Interviewer: The starting design is an antibody Fv against an anti-sigma-factor antagonist from Methanomicrobiaceae, with each chain numbered sequentially.

Target: MNIMEINRKKSEPAEIIMVKGRIDAQNSSILDENLKEAIKSGSGKIIINMNEVDYISSSGLRVMLSALKTVRLSGGDIKLSGLKPFVMDVFVVSGFNSIFDIHGSENEALSDFIK

Starting design: VH: QVQLVQSGAEVKKPGSSVKVSCKASGYTDTSSYISWVRQAPGQGLEYLGIIAPYIGITNYNEKFKGRVTITADKSTSTAYMELSSLRSEDTAVYYCARHVLSKYYFEIVMDVWGQGTMVTVSS VL: DVVMTQSPLSLPVTLGQPASISCRSSQSLLYSKRPSYFYWFQQRPGQSPRRLIYKVSNRASGVPDRFSGSGSGTDFTLKISRVEAEDVGVYYCMQDLPLPYTFGQGTKLEIK

Computed backbone of the complex, before any changes:
């Protein structure tokens, strides 16, 4: 079963979006809606926790890139944490590791927002 | 010390294919990547594509996407670049270069280069 | 594709003189608060390229301190404080922000 789960929590100064499962063409719109809602609610510092993400498609990558561009127009940022090796390889060969700020853990990403 | 050792020079006719190998000494782990770059005689450097050898995922420069195929054999720590439908303008030295993702998720780009493989395409 | 434009393309220098090479990108390489994704490579005659400077200003292992890099955004500079005979070769700038990676045309450094 290809269920993607998303949970959101606040951890000042960031909003954390925890994604579980597979991000593919069939469910990337759900991720898109959640990111848009976080940005609309005034969250300028977003962490996407990908500890439990097993797969990401090109449509998932496009959703994340679009959200990053949107939040940066208002001076914010999106940080990623906990990419599994397969997902990291997808990011590297796609060049997305240069675009996104990637951390080993949620706590590292949060600390980087606090400086 | 990591070294990249490439296969020897090739002379090819137009319309044929060439396959160049790049063998890495030492460890091939999930954090290493191989890219391919070429240099025509007297010209600059041109990127062809990249592979994550462990899982075989690739990305190609759009200019070459239909003619270039990059593969890897994890068991021999060897990456391959195959260029098909060769033309005289494909005459160049072909290089492989290593990328490493550090434990801090920082990419070390093209830190080691192979010695180069001359490919000559002539009638 | 990001176009990288070097100047000069030919750089004759007297031994011991300083040298400077410019590279300009067609779009900003500044990304958030991170260092620009910009590199210098050196190719000595008959050799493979080697990484000289990474992330704008950091010298690669084994690179003498007479080499320095600077710049930000779209404008970058490689300086050699005192040119030595072993510095002869072609110097390339490169960006790795978006794929495909792209290189400048090269600057050929020669001793006059």
């Amino acid at each position: 079963m290809n269920i993607m789960e998303i949970n959101r929590k606040k951890s000042e100064p960031a909003e954390i979006i925890m994604v579980k499962g597979r991000i593919d063409a069939q469910n990337s719109s759900i991720l898109d809606e959640n990111l848009k809602e976080a940005i609309k609610s005034g969250s300028g510092k977003i962490i996407i926790n990908m500890n439990e993400v097993d797969y990401i498609s090109s449509s998932g990558l496009r959703v994340m890139l679009s959200a990053l561009k949107t939040v940066r127009l208002s001076g914010g940022d999106i940080k990623l944490s906990g990419l599994k090796p397969f997902v990291m390889d997808v990011f590297v060969v796609s060049g997305f590791n240069s675009i996104f700020d990637i951390h080993g853990s949620e706590n590292e990403a949060l600390s980087d927002f606090i400086k | 010390q990591v070294q990249l050792v490439q296969s020897g020079a090739e002379v090819k006719k137009p319309g044929s294919s060439v396959k160049v190998s790049c063998k890495a000494s030492g460890y091939t782990d999930t954090s290493s990547y191989i890219s391919w770059v070429r240099q025509a005689p007297g010209q600059g450097l041109e990127y062809l594509g990249i592979i994550a050898p462990y899982i075989g995922i690739t990305n190609y420069n759009e200019k070459f996407k239909g003619r270039v195929t990059i593969t890897a054999d994890k068991s021999t720590s060897t990456a391959y670049m195959e260029l098909s439908s060769l033309r005289s303008e494909d005459t160049a030295v072909y290089y492989c270069a290593r990328h490493v993702l550090s434990k801090y998720y920082f990419e070390i780009v093209m830190d080691v280069w192979g010695q180069g493989t001359m490919v000559t395409v002539s009638s | 594709d990001v176009v990288m434009t070097q100047s000069p393309l030919s750089l004759p220098v007297t031994l011991g003189q300083p040298a400077s090479i410019s590279c300009r990108s067609s779009q900003s390489l500044l990304y958030s608060k991170r260092p620009s994704y910009f590199y210098w490579f050196q190719q000595r005659p008959g050799q493979s390229p080697r990484r000289l400077i990474y992330k704008v200003s950091n010298r690669a292992s084994g690179v003498p301190d007479r080499f320095s890099g600077s710049g930000s955004g779209t404008d970058f500079t490689l300086k050699i404080s005192r040119v030595e005979a072993e510095d002869v070769g072609v110097y390339y700038c490169m960006q790795d922000l978006p794929l495909p990676y792209t290189f400048g045309q090269g600057t050929k450094l020669e001793i006059k």

How does it sit?

Designer: Every structure and outcome here is computed, and none rests on a binding measurement. The site is mostly helical. VH Tyr33 hydrogen-bonds to target Asp89, which VH Ala52 and Ile55 also touch, while VH Ile50, Ile57 and Asn59 gather around target Val93. VH Leu101 and Tyr105 cover target Met88. VL Tyr37 hydrogen-bonds to the backbone of target Ser98, and VL Arg34 forms a salt bridge with target Asp101.

Interviewer: What happens with VH A52V and VL Y37D?

Designer: The modelled interface deteriorates sharply, and the mutant cannot be placed reliably. Valine may crowd target Asp89, and aspartate may fall short of target Ser98, but their effects cannot be separated.

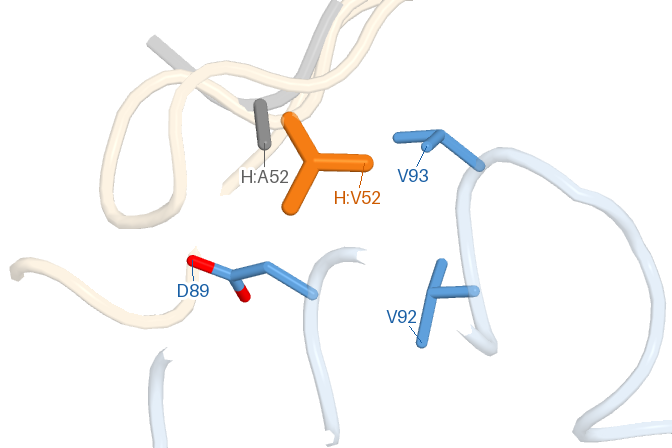
VH A52V laid onto the starting pose, with the old side chain gray, the new one orange and target Asp89, Val92 and Val93 blue. The close-ups each come from a single predicted structure, whose polar contacts are dashed; only those that persist from model to model count as bonds in the text.

Interviewer: And VH Y33F with VL Y37R?

Designer: That pair is predicted to be severely damaging. There is no dependable structure, but phenylalanine lacks the hydroxyl for bonding to target Asp89, and arginine replaces the ring against target Ser98 with a flexible, charged chain. Either could matter.

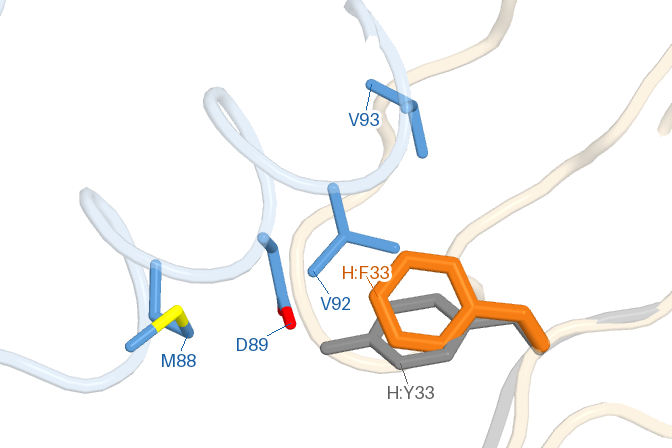
VH Y33F laid onto the starting pose beside target Met88, Asp89, Val92 and Val93.

Interviewer: What about VL S32N/Y37F?

Designer: It is predicted to be neutral and is not kept. VL Asn32 hydrogen-bonds to target Asp77, which serine only grazed. VL Phe37 still rests on target Ser98 but loses the backbone bond. The gain and loss may cancel, or both may be small.

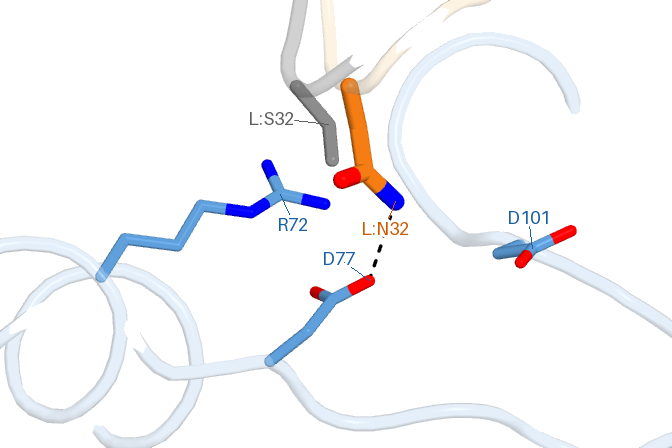
VL S32N with target Arg72, Asp77 and Asp101.

Interviewer: How does VH Y33M with VL S32W/Y37K fare?

Designer: Predicted affinity is lower. The mutant gives up the tyrosines bonded to target Asp89 and Ser98 and adds bulk near target Arg72. Its pose is too uncertain to show which change is responsible.

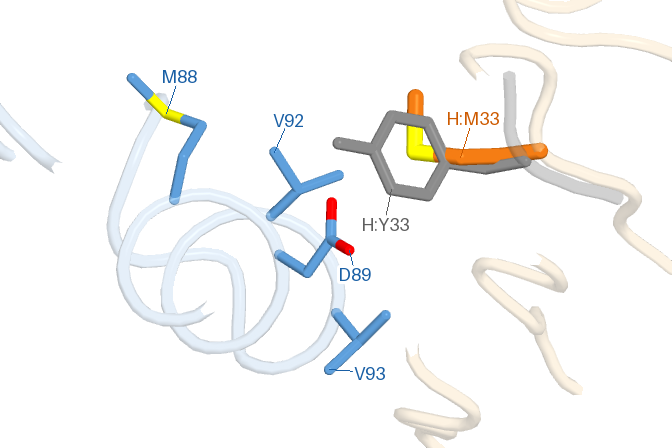
VH Y33M laid onto the starting pose near target Met88, Asp89, Val92 and Val93.

Interviewer: What does VH Y54R do?

Designer: The modelled interface improves greatly, and this becomes the working design. The tyrosine had no lasting contact. Arginine forms a salt bridge with target Asp89, hydrogen-bonds to the backbone of target Pro85, and lies against both and target Phe86. Its reach and positive charge seem well matched to this helix, outweighing the contact VH Ile57 loses with target Phe86.

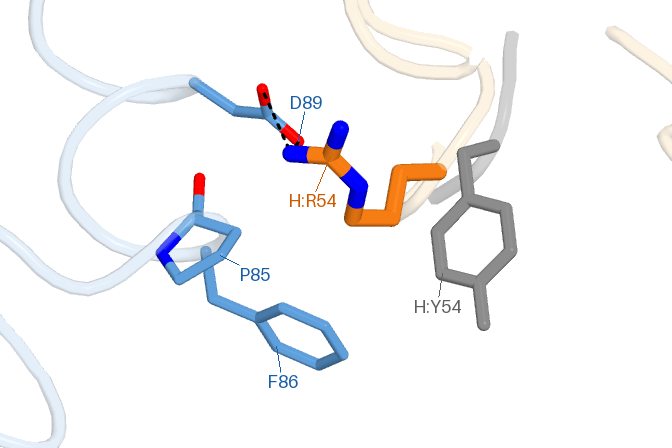
VH Y54R with target Pro85, Phe86 and Asp89.

Interviewer: And VL Y31V on that background?

Designer: It is predicted to be tolerated, without gain, so tyrosine stays. The ring lay against target Arg72 and Ile99, whereas valine only brushes them and target Ser98. That packing apparently contributes little.

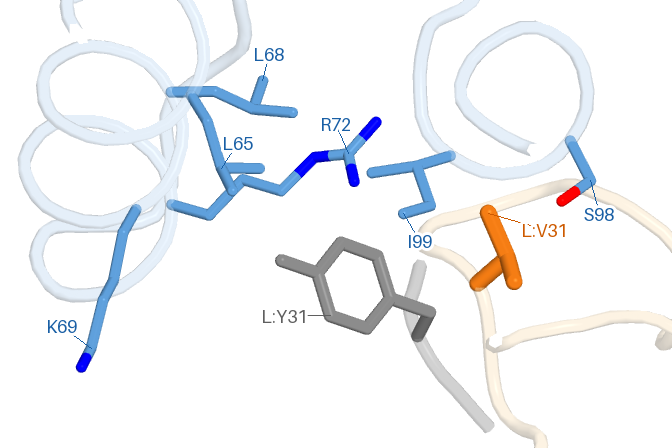
VL Y31V with target residues including Arg72, Ser98 and Ile99.

Interviewer: What comes of VH R54V?

Designer: Predicted affinity is far lower. No trustworthy pose emerges, but a short, uncharged valine can supply neither the salt bridge to target Asp89 nor the side-chain bond to target Pro85, which probably explains the drop.

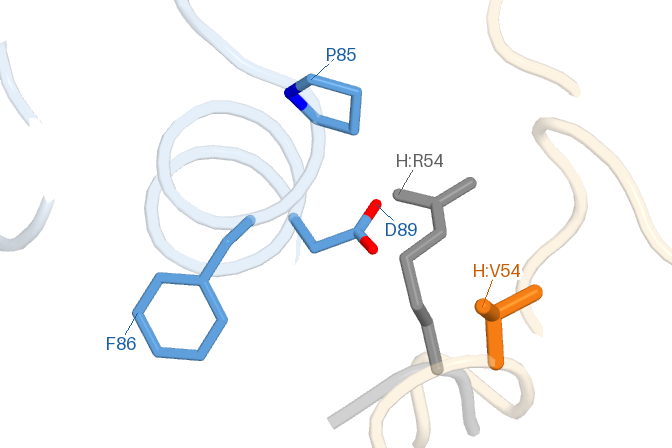
VH R54V with target Pro85, Phe86 and Asp89.

Interviewer: How about VH A52L/R54S with VL R34Y?

Designer: This mutant is predicted to be strongly deleterious, and its placement is unresolved. It removes the arginines paired with target Asp89 and Asp101 and enlarges the alanine next to target Asp89. All are plausible costs, though none is isolated.

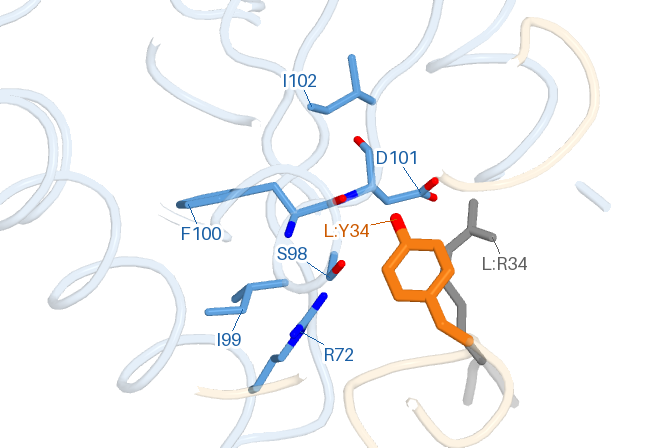
VL R34Y laid onto the working design's pose, near target residues including Arg72, Ile99 and Asp101.

Interviewer: And VH E107T with VL F38L?

Designer: The modelled interface improves, and both substitutions carry forward. Threonine keeps glutamate's hydrogen bond to target Asn97 with a shorter, neutral side chain. Neither residue at VL 38 makes steady target contact, so any effect there is probably indirect. VH Asn59 gains a bond to the backbone of target Val93, and the VH Tyr105 backbone gains one to target Asn97, while some packing on target Arg72, Asp89 and Gly95 goes. The loops may settle better, but neither substitution alone can take the credit.

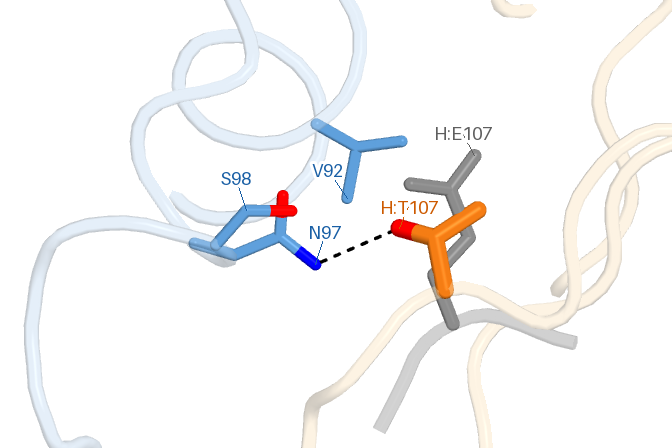
VH E107T with target Val92, Asn97 and Ser98.

Interviewer: What follows from VH D29F with VL D96S/L97N?

Designer: The combination is predicted to be beneficial and joins the working design. VL Asn97 rests on target Ser98, where leucine met target Ile99. VL 96 loses its faint contact with target Ser98, and VH 29 stays off the interface. Elsewhere, VH Arg54 recovers a lapsed bond to target Pro85, VH Ile55 meets target Asp89 again, and VL Arg34 reaches target Arg72. VH Asn59 loses its backbone bond, and VL Tyr31 leaves target Ile99. These scattered shifts identify no single cause.

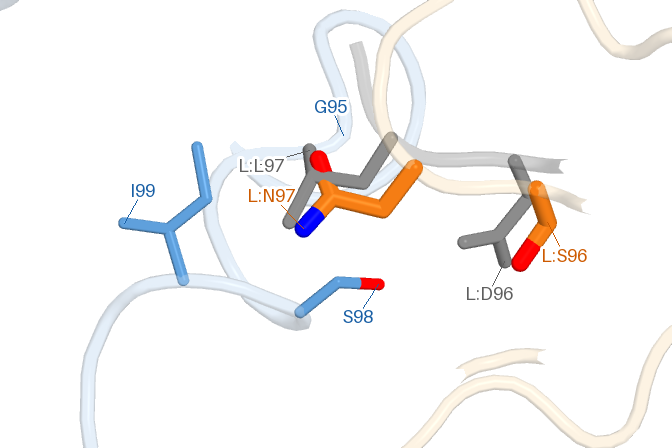
VL D96S/L97N with target Gly95, Ser98 and Ile99.

Interviewer: What is the prediction for VH A52F?

Designer: The modelled interface deteriorates badly. Phenylalanine touches target Asp89 as alanine did, but its neighbours rearrange. Despite some new contacts elsewhere, VH Tyr33 loses packing against target Asp89, VH Ile50 leaves target Val93, and VH Arg54 loses its bond to target Pro85. The position seems to need a small residue, consistent with the valine and leucine mutants.

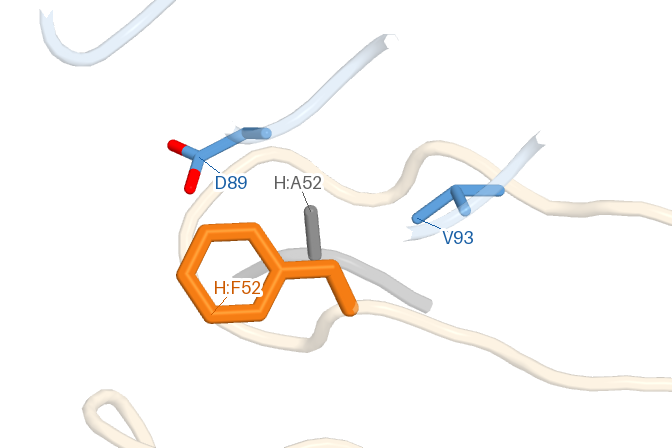
VH A52F with target Asp89 and Val93.

Interviewer: And VH Y105R/F106L/M110F?

Designer: Predicted affinity is about the same, so none is retained. VH Arg105 preserves much of tyrosine's packing, including target Met88 and Ile102, and adds a salt bridge to target Glu108. VH 106 remains marginal and VH 110 out of contact. Meanwhile, VL Arg34 loses bonds to the backbone of target Asn97 and Phe100, perhaps offsetting the new charge pair.

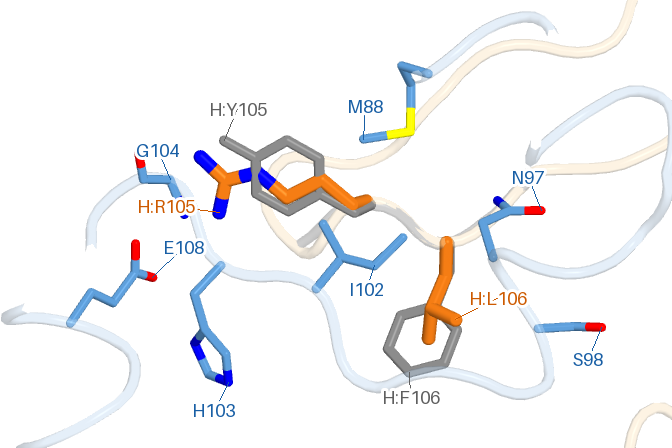
VH Y105R/F106L with target residues including Met88, Asn97, Ile102 and Glu108.

Interviewer: How does VH T58A/T107Y compare?

Designer: It is predicted to be deleterious. VH Tyr107 leans on target Val92 but gives up threonine's bond to target Asn97, and the VH Tyr105 backbone bond to that residue goes too. VH 58 loses a slight touch on target Val93, and VH Ile57 leaves target Val90 and Val93. The lost polar contacts may matter, though either substitution could contribute.

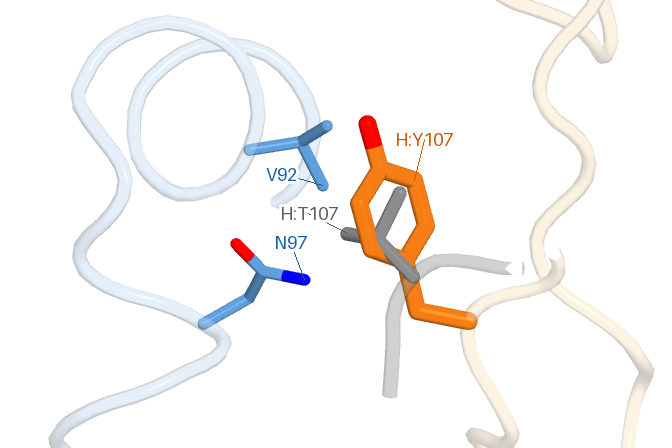
VH T107Y with target Val92 and Asn97.

Interviewer: What about VH Y104L?

Designer: The modelled interface is essentially unchanged, and tyrosine stays. Both side chains merely skim target Ile102, so there seems little to gain or lose.

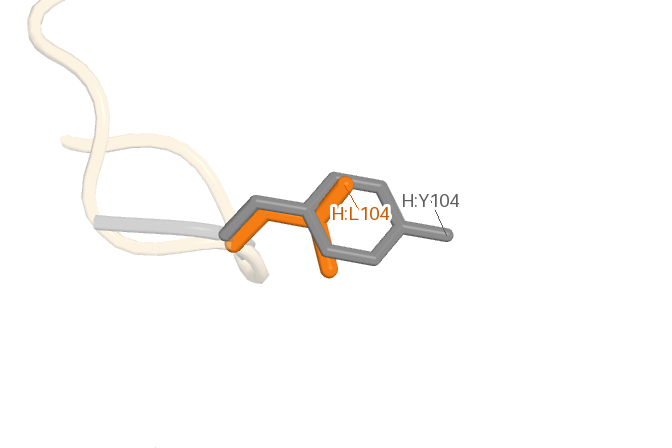
VH Y104L, with no target residue near enough to draw.

Interviewer: And VH I55E?

Designer: It is predicted to be neutral and is not adopted. Glutamate keeps the contact with target Phe86 but not with Asp89, possibly because like charges repel. VH Arg54 also loses packing on target Asp89, while VH Ile57 picks up target Phe86, which may compensate.

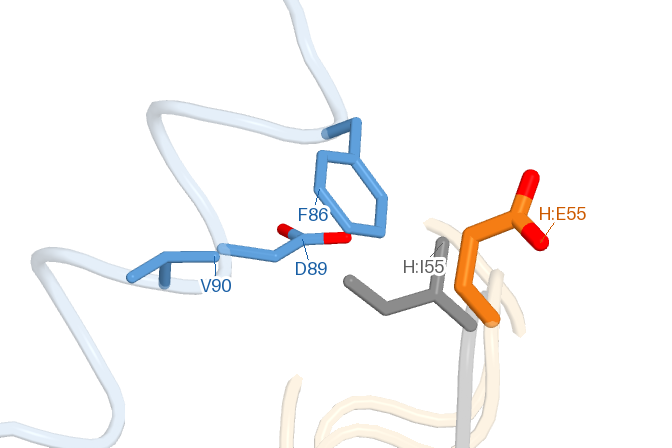
VH I55E with target Phe86, Asp89 and Val90.

Interviewer: What happens with VH I55V/N59S and VL S32Y?

Designer: The mutant is predicted to be tolerated but no better. Serine at VL 32 touched target Arg72; tyrosine also spreads over target Gly75, Gly76 and Asp77, bonding to both glycine backbones. VH Ser59 keeps the contact with target Val93, and VH Val55 holds target Phe86 but leaves Asp89. VH Arg54, VL Lys33 and VL Arg34 each lose some packing, so the new contacts may simply replace old ones.

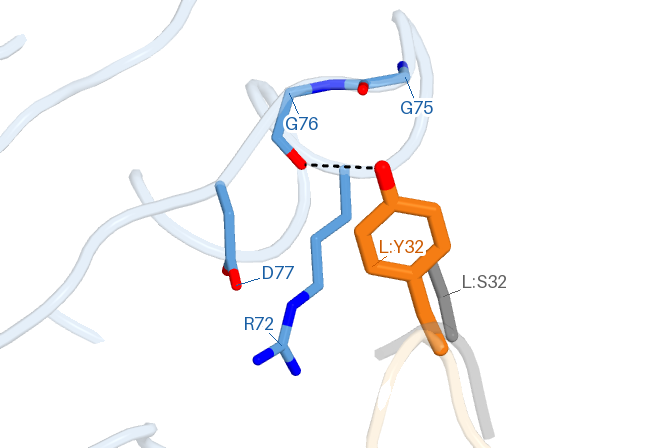
VL S32Y with target Arg72, Gly75, Gly76 and Asp77.

Interviewer: Which design ranks highest overall?

Designer: The one carrying VH D29F/Y54R/E107T and VL F38L/D96S/L97N. Its predicted affinity is far higher than the starting design's, and its interface is modelled with confidence.

Its sequence: VH: QVQLVQSGAEVKKPGSSVKVSCKASGYTFTSSYISWVRQAPGQGLEYLGIIAPRIGITNYNEKFKGRVTITADKSTSTAYMELSSLRSEDTAVYYCARHVLSKYYFTIVMDVWGQGTMVTVSS VL: DVVMTQSPLSLPVTLGQPASISCRSSQSLLYSKRPSYLYWFQQRPGQSPRRLIYKVSNRASGVPDRFSGSGSGTDFTLKISRVEAEDVGVYYCMQSNPLPYTFGQGTKLEIK

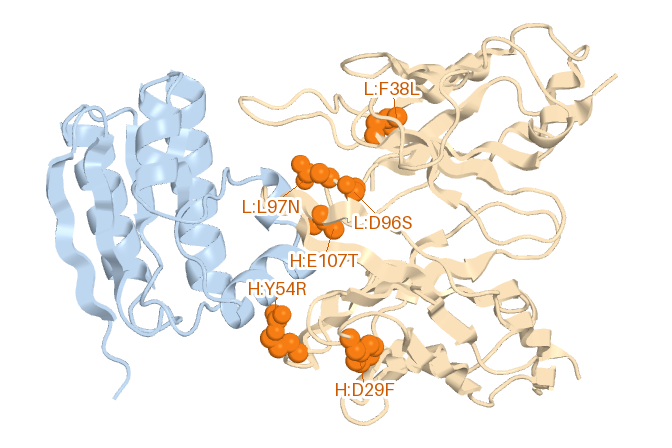
The whole final complex, with the target pale blue, the binder pale orange and side chains that differ from the start as orange spheres.

Interviewer: So what does this target want from a binder?

Designer: The predictions most clearly favor arginine at VH 54, reaching target Asp89 and the Pro85 backbone, with a small alanine at VH 52. The preferred design also has VH Tyr33 bonded to target Asp89, hydrophobic cover over target Met88 and Val93, and a compact hydrogen-bonding residue at VH 107 for target Asn97. An aromatic ring at VL 37 against target Ser98 and arginine at VL 34 beside target Asp101 look favorable too, though these, like VH 33 and 107, are judged only from combined substitutions.

VH 55, VH 104 and VL 31 accept the replacements tried, and extra contacts at the rim bring no clear predicted gain. The predictions argue against bulk at VH 52, probably also at VH 107, and against removing the arginines that face the target's aspartates.